A nanobody against a DUF4253 domain-containing protein

The starting design is a 117-residue nanobody that sits across helices, strands and loops of a DUF4253 domain-containing protein from Actinomycetes. All structures and outcomes described here come from computation, not from experiment.

Target sequence: TPVGRWPCAAAARVARALVAHGTLRRPRVALVPAARSAGIPAAIGWTGTLASGAETEGYDSVLHSWEERFGTRVVALEPDVLHLSVPEPPRTAAQALPVAAEHYAFCPSVVRQGAGSLARYAREWLTGRSLWSFWWE

Starting binder: EVQLVESGGGLVQPGGSLRLSCVGSGRTFIYYSLGWYRQAPGQEPEFLARIAFFRRTDYADSVKGRFTISRDLAKSTVYLQMDYLKPEDTAVYYCNAYDEQDLTEAWGQGTQVTVSS

The predicted pose of the binder on its target:
């Protein structure tokens, strides 16, 4: 069942914010035939997870799981960056901690280079945060 | 709310270098896109450099190749390394922190850089 309009509205709000500040350099809009937002990177052959030598396999399954659990939508892709809108983020640090572990497995860079620990990442980057961003170096 | 304090400005000869620092307090920098701007008397503020919260750096064409932005999240500090300075780089330099989710900004008080013989 498709997710209702609330996740789409959240995705639009996040996209507008990223454009307004200039975070997305010369953004372009793409129309992608995909059954779900989670399938968009694979549908366009995105290889951003290879930027640091990481394997590309399995990321679409992770995106699918997050879409079902948190209503996430792919908002923007850059060569080595992925931005997701998150209308239903974890609301407490305790709820966020398992998700932080998923983020670490998916993209170790955001935990290692940012917060330095899963607990700090969960508390400061995930709890109540409606934008998740990932970068592979 | 994050509060920002710049330092490292001063007088330098043409061709010289300076490193500006901007220390944040109150909140971790991990949530912020961090930037440097400058303003000379009678001029509009000029964007110089930004480091996005996801690490990508952007530079104004006027300083590309001469200025380098970096950050140290453990020290809550953002830096601007300025090399090959010219008299036209004379200005008050400001650091900026911007939270993309709630569109809030914080600015430092500014630090004077003067490039003169």
């Amino acid at each position: 069942t498709p997710v209702g309009r609330w996740p789409c509205a959240a995705a639009a709000r996040v996209a507008r914010a990223l454009v307004a500040h200039g975070t997305l350099r010369r953004p372009r809009v793409a129309l992608v035939p995909a059954a779900r937002s989670a399938g968009i990177p694979a549908a366009i052959g995105w290889t951003g997870t290879l930027a640091s030598g990481a394997e590309t396999e399995g990321y679409d399954s992770v995106l699918h799981s997050w879409e079902e659990r948190f209503g996430t939508r792919v908002v923007a892709l850059e060569p080595d960056v992925l931005h997701l809108s998150v209308p239903e983020p974890p609301r407490t640090a305790a709820q966020a901690l398992p998700v932080a572990a998923e983020h670490y497995a998916f993209c170790p860079s955001v935990v290692r280079q940012g917060a330095g620990s899963l607990a700090r990442y969960a508390r400061e980057w995930l709890t109540g945060r409606s934008l998740w961003s990932f970068w592979w170096e | 709310e994050v509060q920002l304090v710049e330092s490292g400005g001063g007088l330098v000869q043409p061709g010289g270098s300076l490193r500006l620092s901007c220390v944040g307090s109150g909140r971790t920098f991990i949530y912020y896109s961090l930037g440097w701007y400058r303003q000379a008397p009678g001029q509009e503020p000029e964007f110089l450099a930004r480091i996005a919260f996801f690490r990508r750096t952007d530079y104004a064409d006027s300083v590309k190749g001469r200025f380098t932005i970096s950050r140290d999240l453990a020290k809550s500090t953002v830096y601007l390394q300025m090399d090959y300075l010219k008299p036209e780089d004379t200005a008050v330099y400001y650091c900026n922190a911007y939270d993309e989710q709630d569109l809030t900004e914080a600015w430092g008080q500014g630090t004077q850089v003067t490039v003169s013989s």

Residues are numbered sequentially along each chain, not by an antibody scheme. The binder's CDR1 rests against target W125 through I30 and Y31. CDR2 lays F53 and F54 over a strand surface that includes target V81, H83, S133 and W135, with salt bridges to target R25, E78 and E137 alongside. CDR3 spans the target helix bearing A17 and H21 and the segment from R129 to L131. Each mutant is made from the best design so far and compared with it.

The first mutant combines F53→H and Q101→D, and its predicted effect is to improve binding. In CDR2, H53 keeps the phenylalanine's contacts with target W125 and S133 and adds a hydrogen bond to S133. In CDR3, D101 gives up contact with target L131 but retains the hydrogen bond to the S130 backbone, forms a salt bridge with R129 and bonds to R13 through its own backbone. An acid suits this arginine-flanked site, although either change could be responsible for the gain. Both are carried forward.

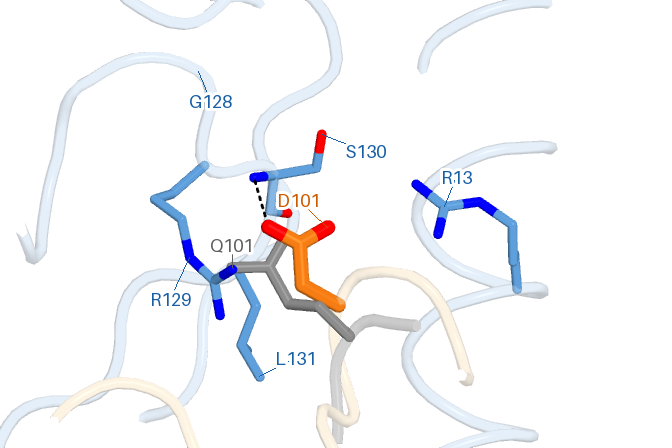
Q101→D near target R13, R129 and S130, with the old side chain gray, the new one orange and target residues blue. Here and below, any dashes link polar atoms that lie close in one sampled model; the description keeps to bonds found in a majority of the models.

If this binder is changed by R27→Q and H53→L, it is expected to bind less strongly. Q27 removes a positive charge from the vicinity of target R129 but finds no lasting contact. L53 lies against target W125 and W135 and cannot hydrogen-bond to S133, while binder R55 loses touch with W135. The missing hydrogen bond is a plausible cause, though the changes are not separated. Neither is kept.

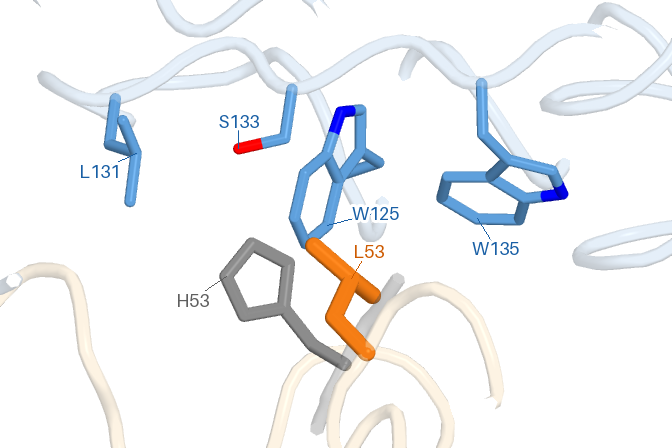
H53→L among target W125, L131, S133 and W135.

Together, N96→H and E100→Q render the binder neither more nor less potent in the prediction. H96 rests against target H21, which the asparagine only grazed. Q100 preserves the glutamate's contact with target L18 and hydrogen bond to T23, and also reaches L131. An amide can make that bond as well as an acid, so the charge at position 100 appears dispensable. The best design so far stands.

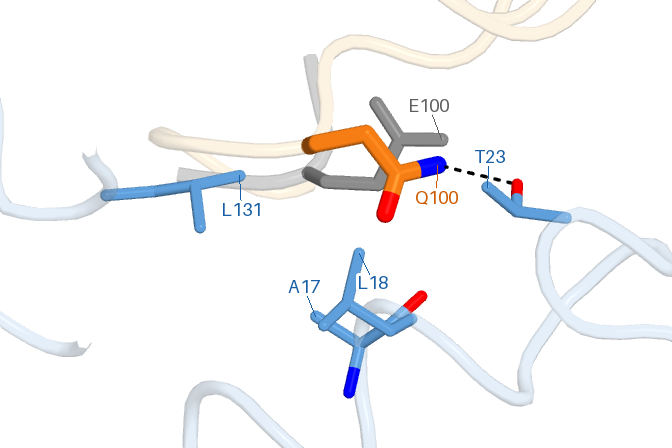
E100→Q beside target A17, L18, T23 and L131.

The next mutant carries R55→I and R56→E, and what it does to predicted binding is reduce it sharply. It cannot be placed reliably on the target, so its contacts are unknown. Previously, R55 hydrogen-bonded to target Q113 and lay against W135, while R56 bonded to the T23 backbone and paired with E78. A glutamate at 56 would face that acid with a negative charge, a likely source of repulsion, although I55 may contribute. The pair is discarded.

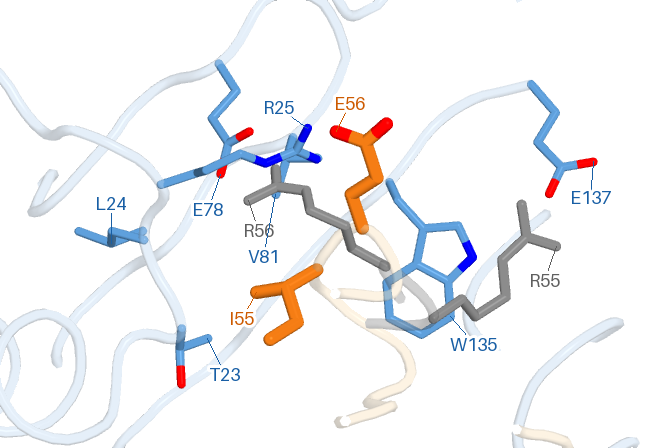
R55→I and R56→E laid onto the earlier design's pose, near target T23, R25, E78 and W135.

With H53→W alone, the binder is expected to bind about as strongly as before. Tryptophan, like histidine, has a ring nitrogen that can donate a hydrogen bond, and the bond to target S133 survives. The larger ring also reaches target T23 and L131, but binder R50 loses its hold on H21. The site seems to accept extra bulk without rewarding it, and H53 stays.

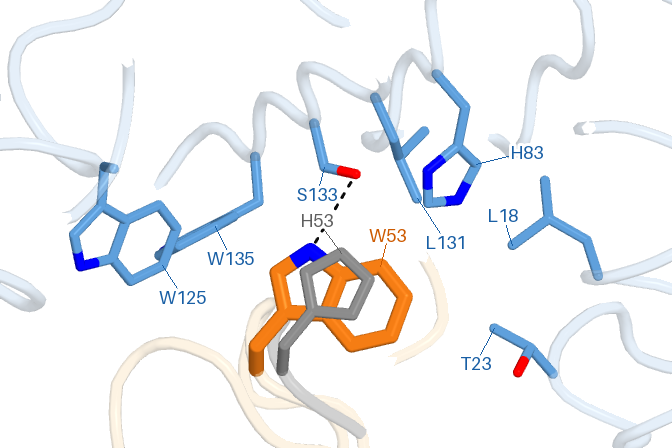
H53→W among target T23, W125, L131 and S133.

R55→G renders the binder more potent in the prediction. Glycine only brushes target Q113 and W135, both of which the arginine engaged directly. Its neighbors make up the difference: binder R56 now lies against W135 and F54 against S133. Framework residue L73 also meets target G114 as binder I30 leaves it. Removing the side chain, or freeing the backbone, probably lets CDR2 settle more closely on the strands. G55 is carried forward.

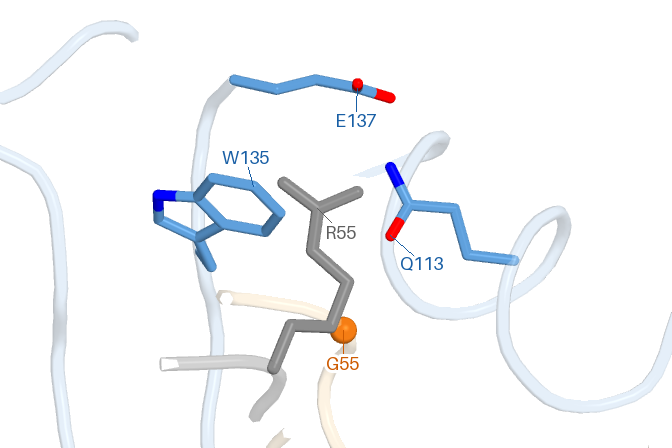
R55→G beside target Q113, W135 and E137.

What the F54→W and Y98→T mutant does to modelled binding is weaken it greatly. W54 still covers target V81, H83 and W135, but trades S133 for T23, and T98 meets target H21 with a much smaller side chain than tyrosine. Binder R56 loses W135 and E100 loses its hydrogen bond to T23, despite some new contacts around H21. The larger ring may displace CDR2, or H21 may need broader cover; this mutant cannot distinguish the two. F54 and Y98 remain.

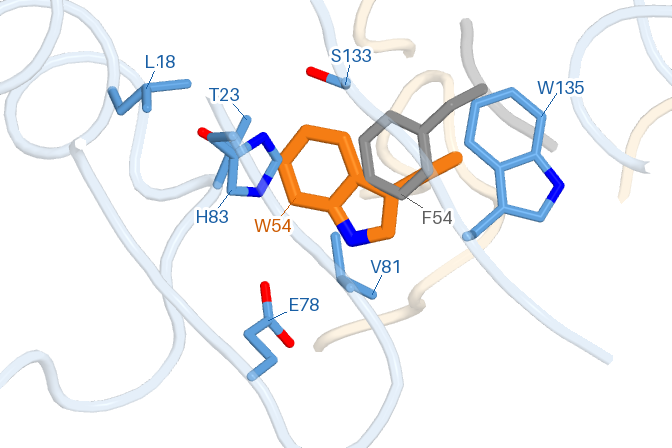
F54→W among target T23, V81, H83, S133 and W135.

If the binder is changed by D101→F, it is predicted to bind far less strongly, and no dependable binding mode emerges. In the best design so far, the aspartate forms a salt bridge with target R13, lies against R129 and hydrogen-bonds to the S130 backbone. A bulky nonpolar ring can supply neither the charge nor the side-chain hydrogen bonding, which probably explains the loss. D101 is retained.

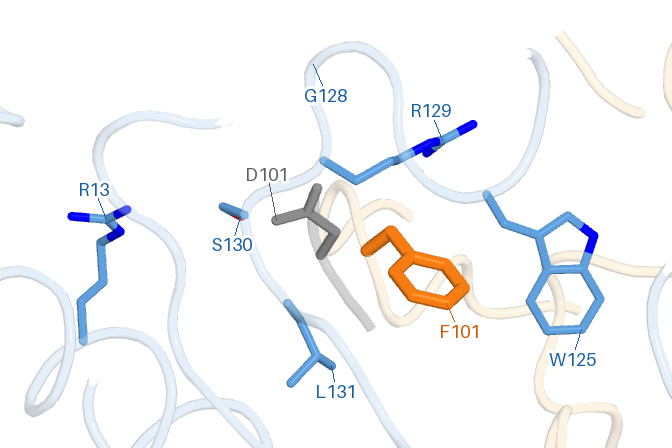
D101→F near target R13, R129 and S130.

R56→H renders the binder less potent by prediction. The histidine hydrogen-bonds to target D80 and touches V81, but the arginine's salt bridge with E78 and contact with W135 are gone. A shorter, mostly neutral side chain apparently cannot replace them, which agrees with the suspicion raised by glutamate at this position. R56 stays.

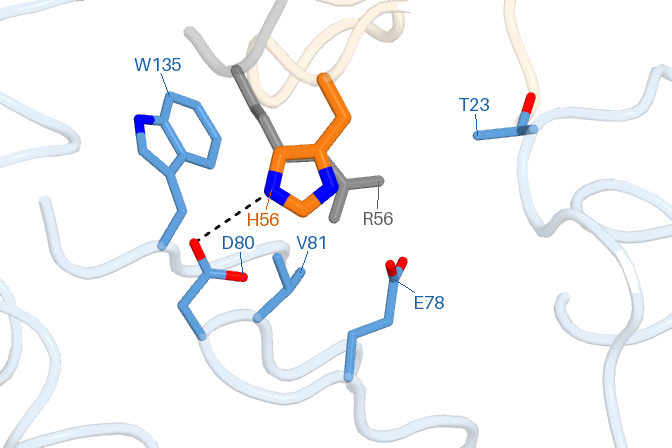
R56→H near target E78, D80, V81 and W135.

What the I30→T mutant does to computed binding is essentially nothing. Isoleucine lies against target E124 and W125 on a helix; threonine keeps the W125 contact and offers its hydroxyl to E124. A hydrogen bond seems to be exchanged evenly for some nonpolar surface, and the change is not adopted here.

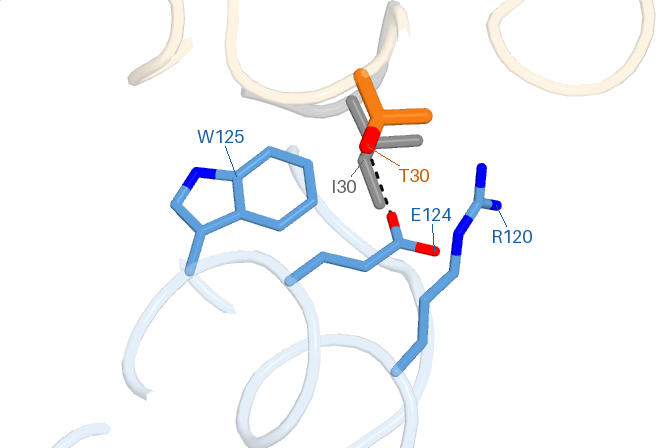
I30→T beside target R120, E124 and W125.

If H53→F and E100→F are made together, the binder is expected to bind much less strongly. F100 gives up the hydrogen bond to target T23 and lies against the nonpolar A17, L18 and L131. F53 spreads from target S133 onto H83, L131 and W135, but has no polar group for the serine. Meanwhile binder F54 loses S133, R56 loses W135 and D101 loses its backbone bond to R13. The two rings may crowd each other around L131, but neither can be blamed individually. Both are dropped.

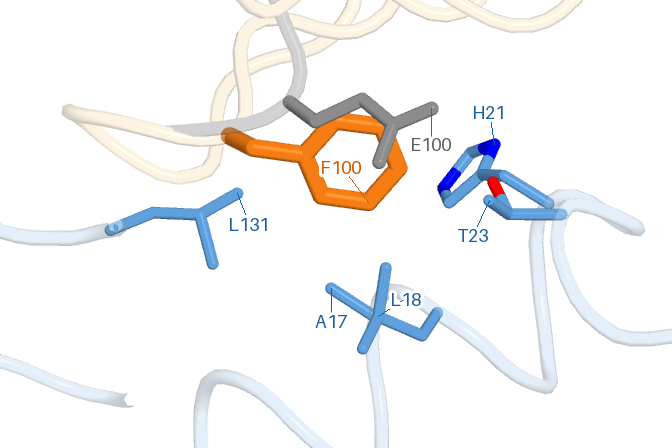
E100→F among target A17, L18, H21, T23 and L131.

Pairing I30→T with E100→F renders the binder more potent in the prediction. T30 hydrogen-bonds to target E124, and F100 exchanges the T23 bond for contact with A17, L18, H21 and L131. Binder Y31 and H53 also close onto L131, and L73 meets W125, although D101 loses its salt bridge with R13. Since T30 alone was neutral, burial of the nonpolar patch by F100 is the likelier source of the gain, though F100 is never tested alone. By the same reasoning, F53 or its pairing with F100 probably harmed the previous mutant. T30 and F100 are carried forward.

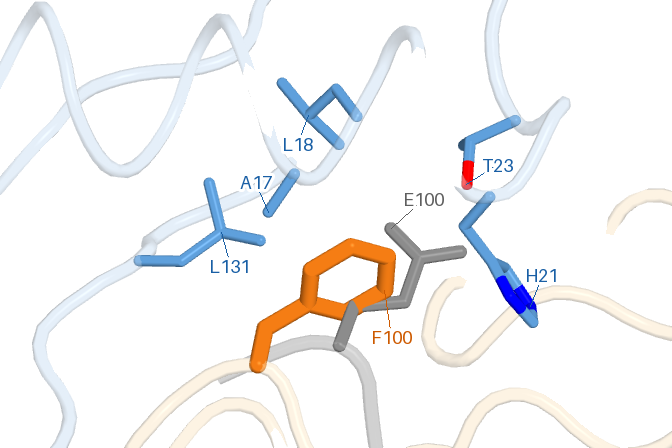
E100→F with target A17, L18, H21, T23 and L131 around it.

The T28→Q and Y98→L mutant has the predicted effect of reducing binding. Position 28 only skims target E124 with either side chain. L98 still meets target H21, but binder F100 loses that histidine and L103 loses target R13. As in the mutant containing T98, removing the aromatic ring may unsettle CDR3 against the helix, though both times a second change accompanies it. Neither change is kept.

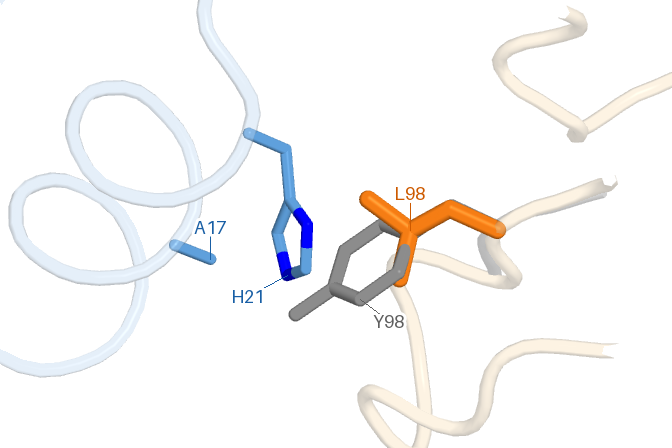
Y98→L beside target A17 and H21.

If the binder is changed by R50→H, it is expected to bind less strongly. The arginine hydrogen-bonds to the backbone of target H21 and G22, where the helix ends and carbonyl groups are typically exposed. Histidine appears too short to reach them and only grazes T23. The bond from binder T30 to target E124 also disappears. R50 is retained.

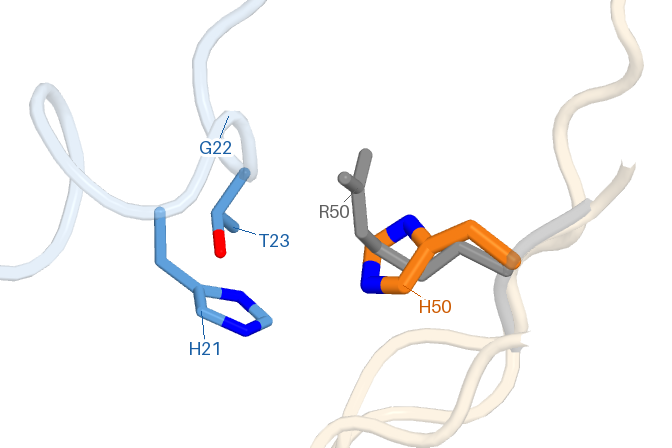
R50→H near target H21, G22 and T23.

R50→P renders the binder far less potent in the prediction. Proline makes no persistent contact with the target, so the same backbone bonds are lost, along with binder Y31's contact with target L131 and binder T57's backbone bond to R25. Proline lacks an amide hydrogen and may distort the strand leading into CDR2, which would explain why it costs more than histidine. It is not kept.

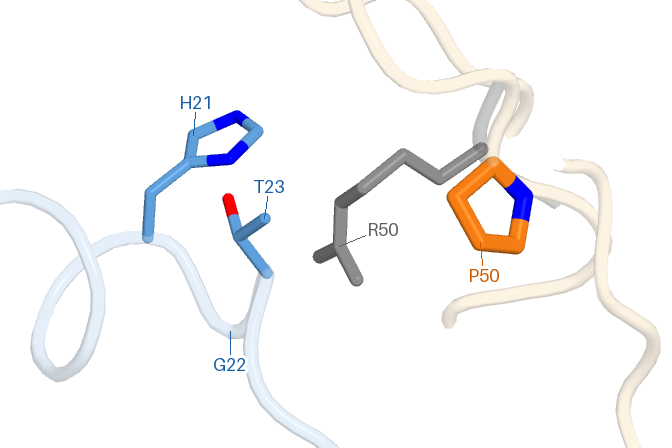
R50→P near target H21, G22 and T23.

The best design overall carries I30→T, F53→H, R55→G, E100→F and Q101→D. It is predicted to bind far better than the starting design, and its interface is modelled with confidence.

Final binder: EVQLVESGGGLVQPGGSLRLSCVGSGRTFTYYSLGWYRQAPGQEPEFLARIAHFGRTDYADSVKGRFTISRDLAKSTVYLQMDYLKPEDTAVYYCNAYDFDDLTEAWGQGTQVTVSS

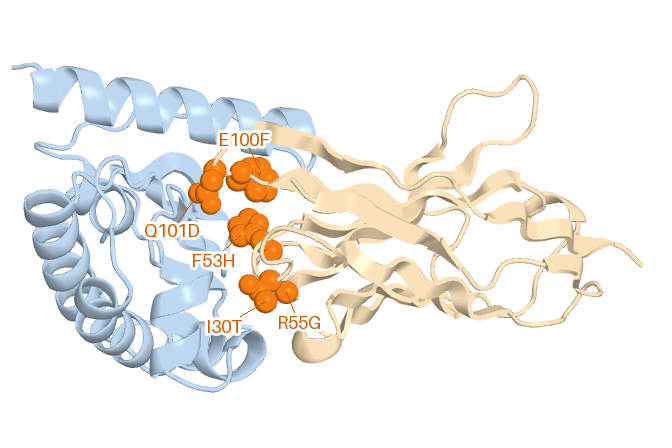
The final complex, with the target pale blue, the binder pale orange and the side chains that differ from the start as orange spheres.

The predictions favor a binder with aromatic side chains over the target's nonpolar patches and well-placed polar groups around them. F100 covers target A17, L18 and L131, Y98 lies beside H21, F54 covers V81, H83 and W135, and Y31 rests against W125, although the evidence for these rings comes from paired changes or from the structure alone. Binder position 53 does best with a ring that can hydrogen-bond to target S133, and position 101 with a small acid facing R13, R129 and S130. Arginine is preferred at 50, for the backbone of target H21 and G22, and at 56, for E78 and W135. Glycine is favored at 55, while 30 accepts isoleucine or threonine.

The predictions argue against shorter side chains at 50 and 56, proline at 50 and phenylalanine at 101. Less certainly, they disfavor an acid at 56, a purely nonpolar residue at 53, a larger ring at 54 and loss of the ring at 98.